Interviewer: What is the target?

Designer: It is the PhnA protein from Verrucomicrobiae, possibly just one domain of it, and the binder is a nanobody.

Interviewer: Here are the starting sequences, each numbered sequentially along its chain.

Target: MAALQSFGKDLARRAKSKCELCERAGEKLRIFEVPPEQRDPDMGRCLLLCGRCYEQADEPRRFQPGEHWRVLAGMAWSEIPMVQVMAVRLLRRQQDTQAWAREALATLDLEEEMETLVTECV

Nanobody: QVQLQESGGGLVQAGGSLRLSCAASGSPPRIPASGWYRQAPGKEREFVAAIRESGSTKYADSVKGRFTISRDNAKNTVYLQMNSLKPEDTAVYYCAVFPPGSLSALYWGQGTQVTVSS

Co-folded model of the target and the binder:
């Protein structure tokens, strides 16, 4: 709650004021806690997302597969762990309907630690 | 549109070295990562090495200590230095570029054959 808001300046600096999934600039960004929710707030578990990415990442029933997410093929190579986690999770949601998502996933060589983080919540 | 051209493959004796090159033309302004993959006959394509925009690298366990990926941004070229080659390194090697573009998820080269004889 208040602790999440205290991360805002540091998150914005890390994100260069852009959405950390689609890299769109110039929009209001929201702090997204990467599931599963942690008991104590942790900046390392947070992303800054635009409204579109936030709503679709937060609510699976609102998720819309498609071209918006092509950027995830590159973002799955991010050195920011929770960007990589969410990029892989969202690519996996699309692999049955989007050939480009299957191809992007096939090129990844996830380490065991990262695979564990990705699969903690689907 | 990005076009990738691999070169440097060939026949080499076990223990030998080769250096593969992957030249990119028409590259997008930003490339989060570039990598090398290989496919032996009858096997699935497998990851070999990658280099990220920051310069950090990643290697498959089977090639760590023997292969080195590097990049020359001025030439838009990615290299794979392969030392201490083994017969099991025999494969077609492909380079890939992972652009942030809305047009494609990634770009592949046509491949270059590496054959390691015992």
């Amino acid at each position: 709650m208040a602790a999440l808001q205290s991360f805002g300046k540091d998150l914005a600096r890390r994100a260069k004021s852009k959405c950390e999934l689609c890299e769109r600039a110039g929009e209001k960004l929201r702090i997204f806690e990467v599931p599963p929710e942690q008991r104590d707030p942790d900046m390392g578990r947070c992303l800054l997302l635009c409204g579109r990415c936030y709503e679709q990442a937060d609510e699976p029933r609102r998720f819309q597969p498609g071209e918006h997410w092509r950027v995830l093929a590159g973002m799955a190579w991010s050195e920011i762990p929770m960007v990589q986690v969410m990029a892989v999770r969202l690519l996996r949601r699309q692999q049955d309907t989007q050939a480009w998502a299957r191809e992007a996933l096939a090129t990844l060589d996830l380490e065991e630690e990262m695979e564990t983080l990705v699969t903690e919540c689907v | 549109q990005v076009q990738l051209q691999e070169s440097g493959g060939g026949l080499v004796q076990a223990g030998g070295s080769l250096r593969l090159s992957c030249a990119a033309s028409g590259s997008p302004p930003r490339i989060p990562a570039s990598g090398w993959y290989r496919q032996a006959p009858g096997k699935e394509r497998e990851f070999v090495a990658a280099i990220r925009e920051s310069g950090s690298t990643k290697y498959a366990d089977s090639v760590k200590g023997r292969f080195t990926i590097s990049r020359d941004n001025a030439k838009n070229t990615v290299y794979l230095q392969m030392n201490s080659l083994k017969p099991e390194d025999t494969a077609v090697y492909y380079c890939a570029v992972f652009p942030p573009g809305s047009l494609s998820a990634l770009y592949w080269g046509q491949g270059t054959q590496v054959t390691v004889s015992s």

Where is the site?

Designer: It spans helical target residues, including R70, G74, W77, E103 and T107, and loops carrying E23, E79 and D109. The nanobody's A33, A50 and F98 rest against the target's W77, while its framework residues Y37 and W108 meet the target's T107. All structures and effects here are computed predictions of the interface, not measurements.

Interviewer: Every mutation is in the nanobody, and each mutant is compared with the baseline, the best design so far. What does R30K+L106E do?

Designer: Computed binding goes down sharply. In CDR1, R30 forms a salt bridge with target E23, and in CDR3, L106 lies against target E103. The mutant has no reliable pose. Lysine keeps the charge but has less reach, and glutamate may repel target E103.

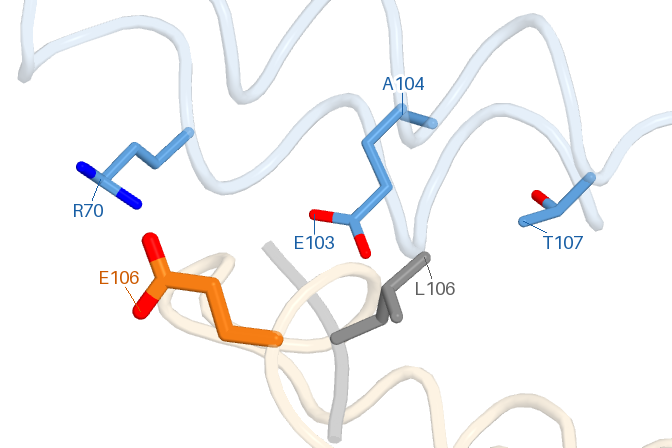
L106E overlaid on the baseline pose near target E103 and T107, with the old side chain gray, the new one orange and target residues blue. Only one of the repeated predictions is pictured each time, with dashes for its possible hydrogen bonds; the text counts only contacts that most of the models share.

Interviewer: And P32S+L106W?

Designer: Again, computed binding falls a long way. P32 in CDR1 sits against target G74, and the mutant cannot be placed with confidence. Serine may loosen the loop, or tryptophan may be too bulky in place of L106.

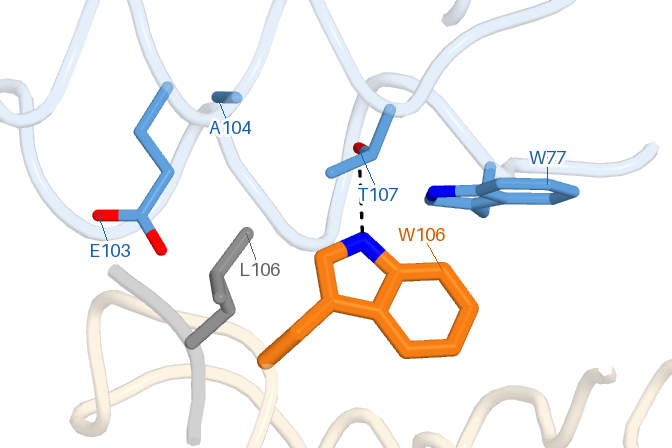
L106W with target W77, E103, A104 and T107.

Interviewer: What about R52F+L103A, in CDR2 and CDR3?

Designer: Computed binding drops steeply. R52 hydrogen-bonds to the backbone of target W77 and leans on target E79, while the nanobody's L103 only grazes target R70. Phenylalanine cannot make that bond, but with two mutations and no dependable pose, the cause stays open.

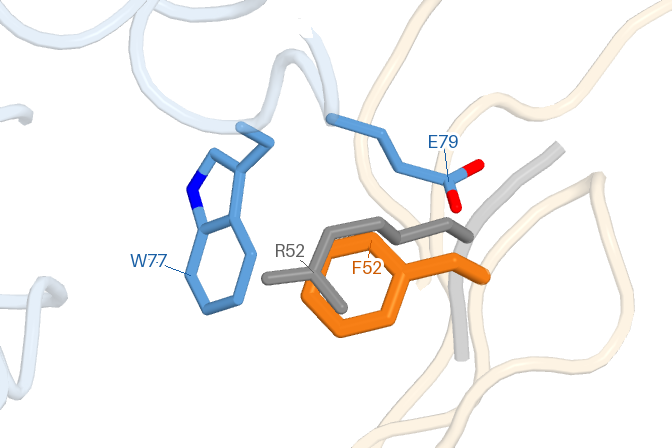
R52F with target W77 and E79.

Interviewer: How does S56V+L106H fare?

Designer: It brings a large fall in computed binding, with no trustworthy pose. S56 in CDR2 only brushes target E79. Histidine replaces the leucine beside target E103 with a polar ring, which may fit less well, though valine could contribute too.

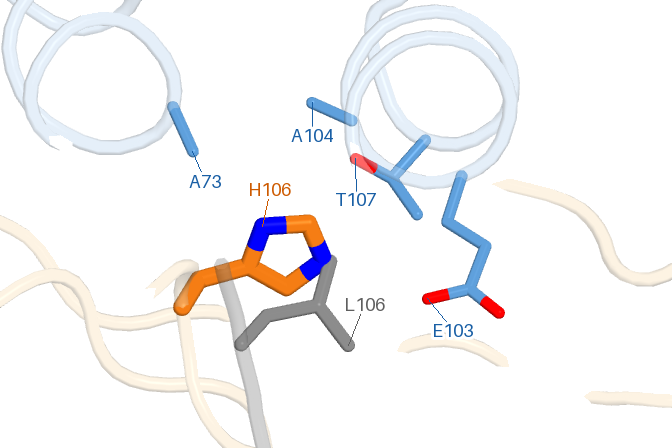
L106H with target A73, E103, A104 and T107.

Interviewer: And S56H+S104I+L106N?

Designer: Computed binding goes far down, and the placement is uncertain. The nanobody's S56 and S104 lightly touch target E79 and R70, respectively. Both grow bulkier, while asparagine gives up the greasy surface of L106. Any of these could matter.

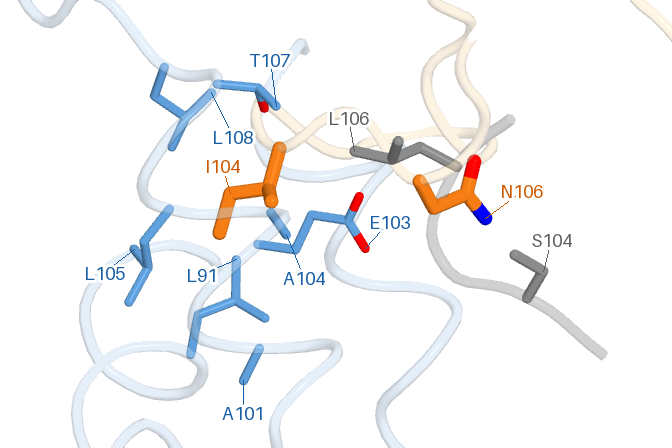
S104I+L106N overlaid on the baseline pose near target E103, A104 and T107.

Interviewer: What happens with R30W+R52S+P99F?

Designer: There is a heavy loss of computed binding, and no convincing pose. The arginines that meet target E23 and W77 both go, removing positive charge from beside an acidic site. Phenylalanine may also crowd the helix where P99, in CDR3, skims target G74.

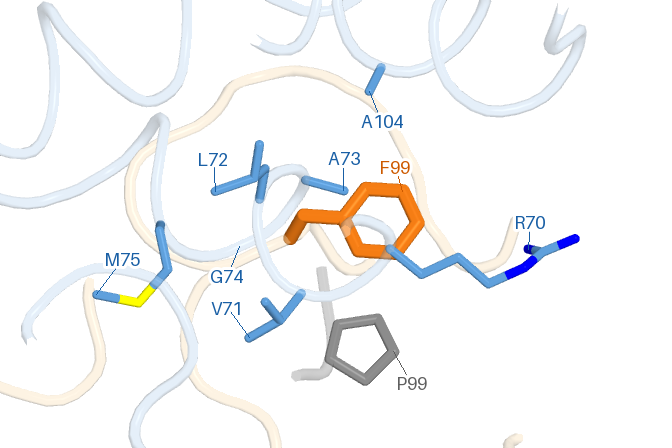
P99F overlaid on the baseline pose near target R70, V71 and G74.

Interviewer: What of F98L+S102Q+L106V, all in CDR3?

Designer: Computed binding sinks sharply. F98 lies against target W77 and T107, and S102 just reaches target E67 and R70. Shrinking both F98 and L106 plausibly leaves gaps, although no firm pose emerges to show them.

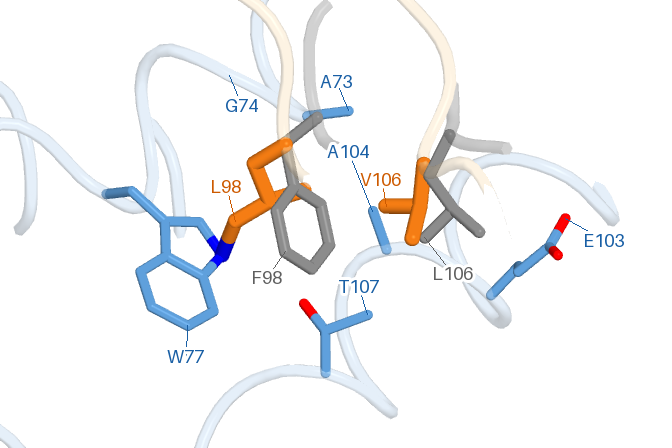
F98L+L106V with target W77, E103 and T107.

Interviewer: And S56K+S102I+L106Y?

Designer: Computed binding goes down. Y106 hydrogen-bonds to the backbone of target E103 and A104 and presses against them and target T107. The nanobody's K58 also gains a salt bridge with target D109. Meanwhile, K56 has no lasting contact and I102 only grazes target R70. Those small losses don't readily explain the decline, so added contacts are no guarantee.

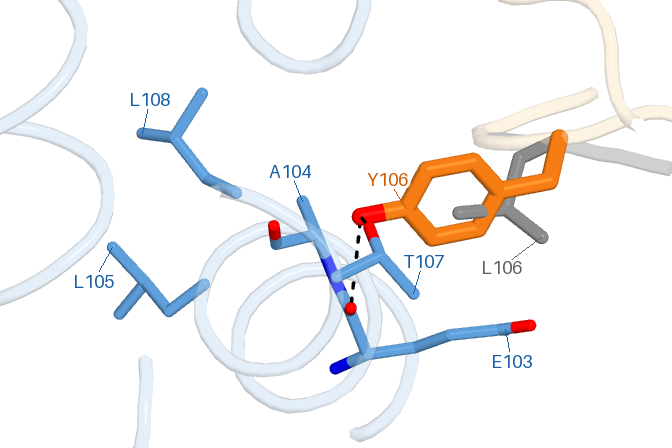
L106Y with target E103, A104 and T107.

Interviewer: What does R52N+G101S give?

Designer: Much lower computed binding, without a credible pose. Asparagine may be too short to reach target W77 and E79 as R52 does. G101 in CDR3 has no stable contact, but replacing a glycine can alter a loop's shape.

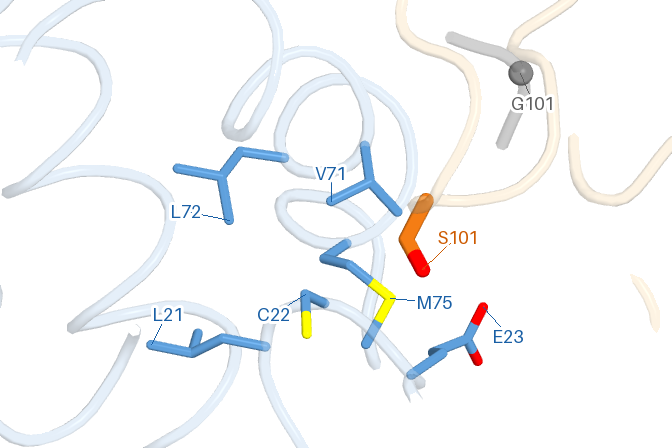
G101S overlaid on the baseline pose near target C22, E23 and V71.

Interviewer: How about S54R+K58I+L103F?

Designer: Computed binding plunges. In CDR2, S54 hydrogen-bonds to target E79, and K58 to the backbone of target D109. Isoleucine cannot supply that side-chain bond, and arginine may not fit the serine's space. F103 also adds bulk near target R70. The pose is too uncertain to separate these effects.

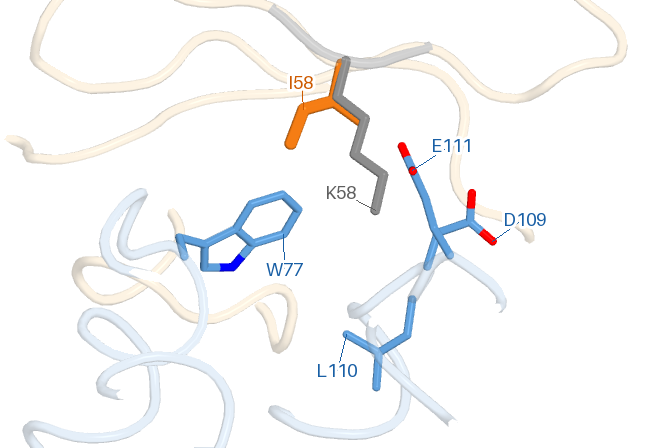
K58I overlaid on the baseline pose near target W77, D109 and E111.

Interviewer: And R52Q+S104E?

Designer: Down goes computed binding, by a wide margin. Glutamate might pair with target R70, which S104 brushes, but no reliable pose supports that. Losing the charge of R52 while adding an acid may suit this largely acidic site poorly.

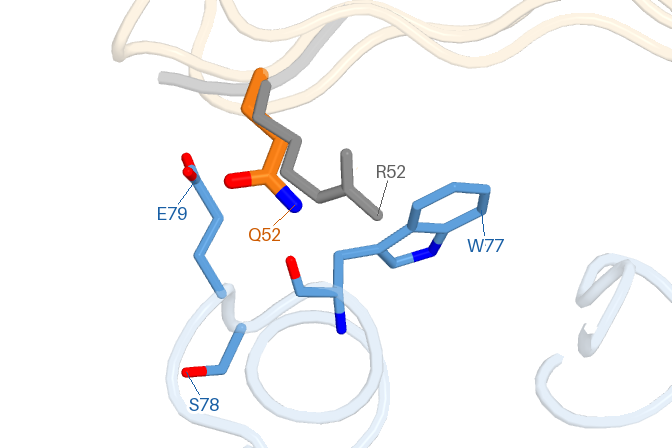
R52Q overlaid on the baseline pose near target W77, S78 and E79.

Interviewer: What comes of R30Y+G101Y?

Designer: Computed binding is far lower, and the pose is unresolved. Tyrosine cannot keep the salt bridge from R30 to target E23, and a ring replacing G101 may crowd the same target loop. The starting design remains the baseline.

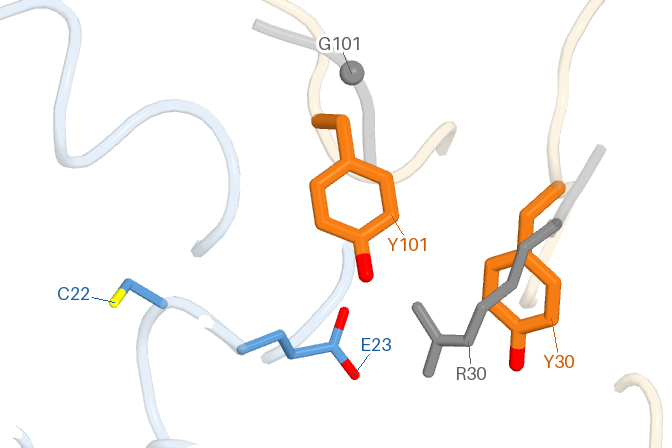
R30Y+G101Y overlaid on the baseline pose near target C22 and E23.

Interviewer: What about P100A+S102R, in CDR3?

Designer: Computed binding goes up sharply, making this the baseline. A100 keeps the proline's light touch on target E23 and V71 and adds target M75. R102 leaves target E67 and R70 to lie against target R24, despite their like charges. The contacts don't explain so large a gain. Removing the proline may let the loop settle, but neither mutation appears alone.

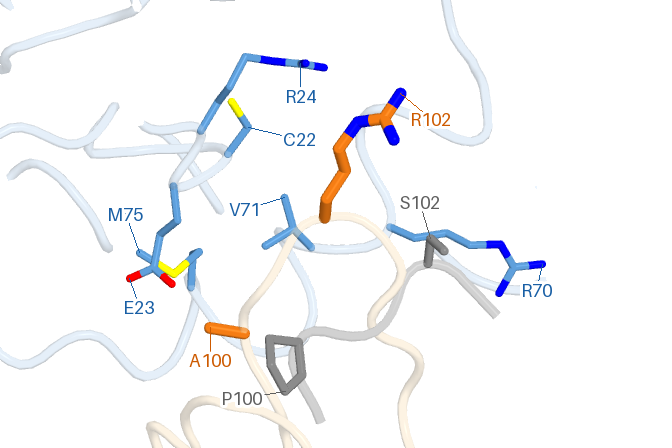
P100A+S102R with target E23, R24, V71 and M75.

Interviewer: On that baseline, what does P32L+G101D do?

Designer: Computed binding rises, and both mutations are kept. L32 extends the proline's contact with target G74 to target M75, a good hydrophobic partner for leucine. Where G101 skims target C22, E23 and V71, D101 skims target R70 and V71, perhaps drawn by the arginine. Elsewhere, the nanobody's A100 settles against target E23, its L103 backbone hydrogen-bonds to target R70, and its K58 forms a salt bridge with target D109.

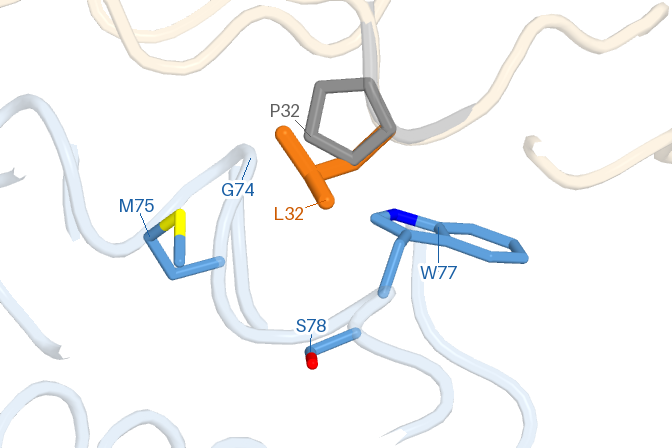
P32L with target G74, M75, W77 and S78.

Interviewer: And S54D+S104M?

Designer: Computed binding goes down, so the baseline stands. S54 hydrogen-bonds to target E79 through both backbone and side chain, whereas D54 loses that bonding and sets acid against acid, a likely penalty. The nanobody's R52 and S56 also lose their contacts with target E79. M104 no longer reaches target R70, and the bond there from the nanobody's L103 disappears.

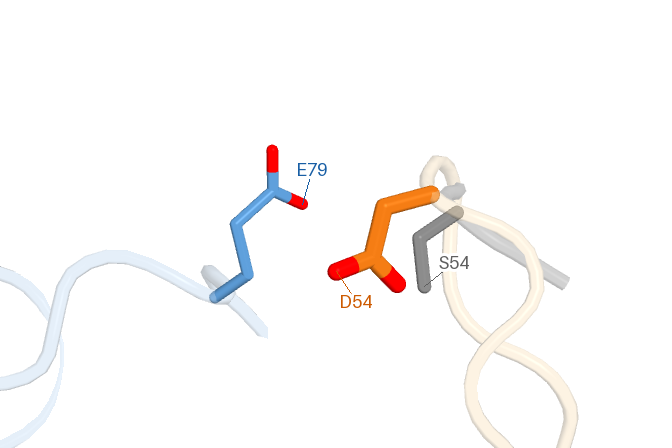
S54D with target E79.

Interviewer: How does A50W+S54Y+R102Y turn out?

Designer: The fall in computed binding is large. W50 in CDR2 still rests on target W77. Y54 keeps the backbone bond to target E79 but loses the side-chain one, and Y102 trades target R24 for target H68. The nanobody's L32 and R52 gain contacts with target W77, but its S56, L103 and A105 lose theirs with target E79, R70 and W100, respectively. The bulky rings may be displacing their neighbours.

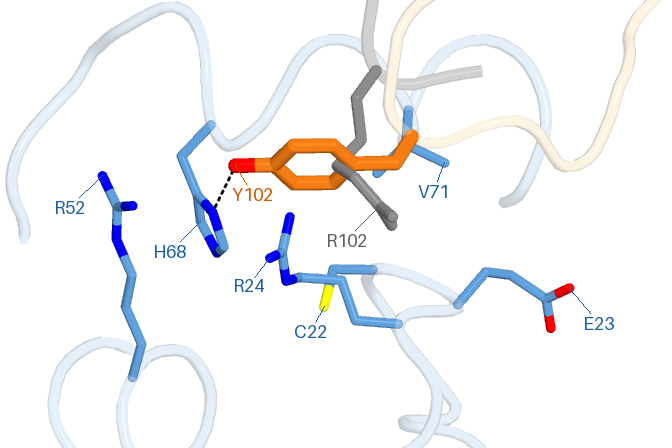
R102Y with target E23, R24, H68 and V71.

Interviewer: And R52F+P99A+A105G?

Designer: Computed binding goes up, and all three mutations carry forward. In CDR3, A105 lies against target W100, whereas G105 forms backbone-to-backbone hydrogen bonds with target R70 and G74, perhaps because glycine can approach more closely. A99 brushes target V71 and G74 as the proline does. F52 keeps the packing against target W77 and E79, and in this baseline R52 has no bond to target W77 to lose. The nanobody's L32 gains target W77 and S78, though its S56 loses the bond to target E79 and its K58 loses the salt bridge and packing with target D109. R52F also appears in an earlier losing mutant, so context seems to matter.

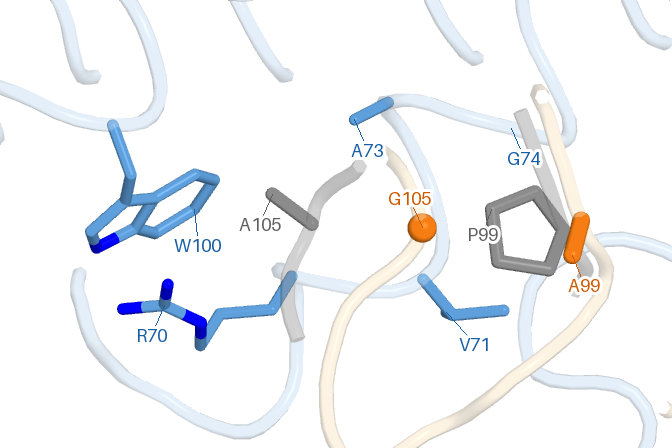
P99A+A105G with target R70, V71, G74 and W100.

Interviewer: Which design is best overall?

Designer: That last mutant, carrying P32L+R52F+P99A+P100A+G101D+S102R+A105G. Its computed binding is far above the start's, and its interface is predicted with confidence.

Its sequence is: QVQLQESGGGLVQAGGSLRLSCAASGSPPRILASGWYRQAPGKEREFVAAIFESGSTKYADSVKGRFTISRDNAKNTVYLQMNSLKPEDTAVYYCAVFAADRLSGLYWGQGTQVTVSS

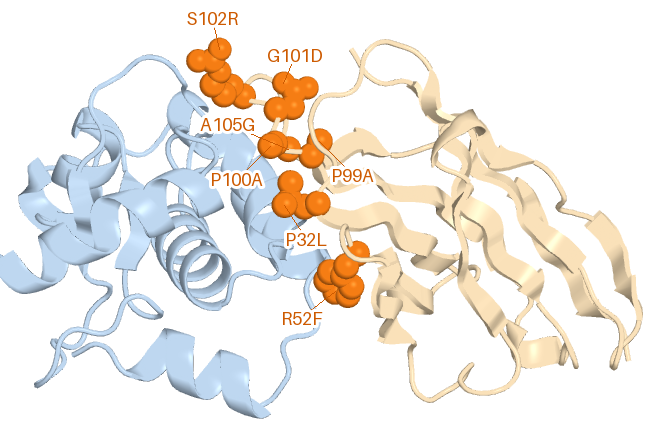
The final complex, with the target pale blue, the nanobody pale orange and side chains that differ from the start as orange spheres.

Interviewer: What does this target want from a binder?

Designer: The predictions favor hydrophobic cover for target W77, supplied by the nanobody's L32, F52 and F98, with small alanines at 33 and 50. Around it, they favor polar partners: the nanobody's R30 for target E23, S54 for target E79, K58 for the backbone of target D109, Y37 for the backbone of target T107, and W108 for target E103. In CDR3, they favor small residues at 99, 100 and 105, alongside D101 and R102, with backbone hydrogen bonds to the helix at target R70 and G74.

They disfavor an acid or a bulky side chain at nanobody position 54, and every mutant replacing R30 or L106 loses computed binding. Since the mutations always come in groups, these preferences are inferences about combinations, and the role of any single residue is less certain.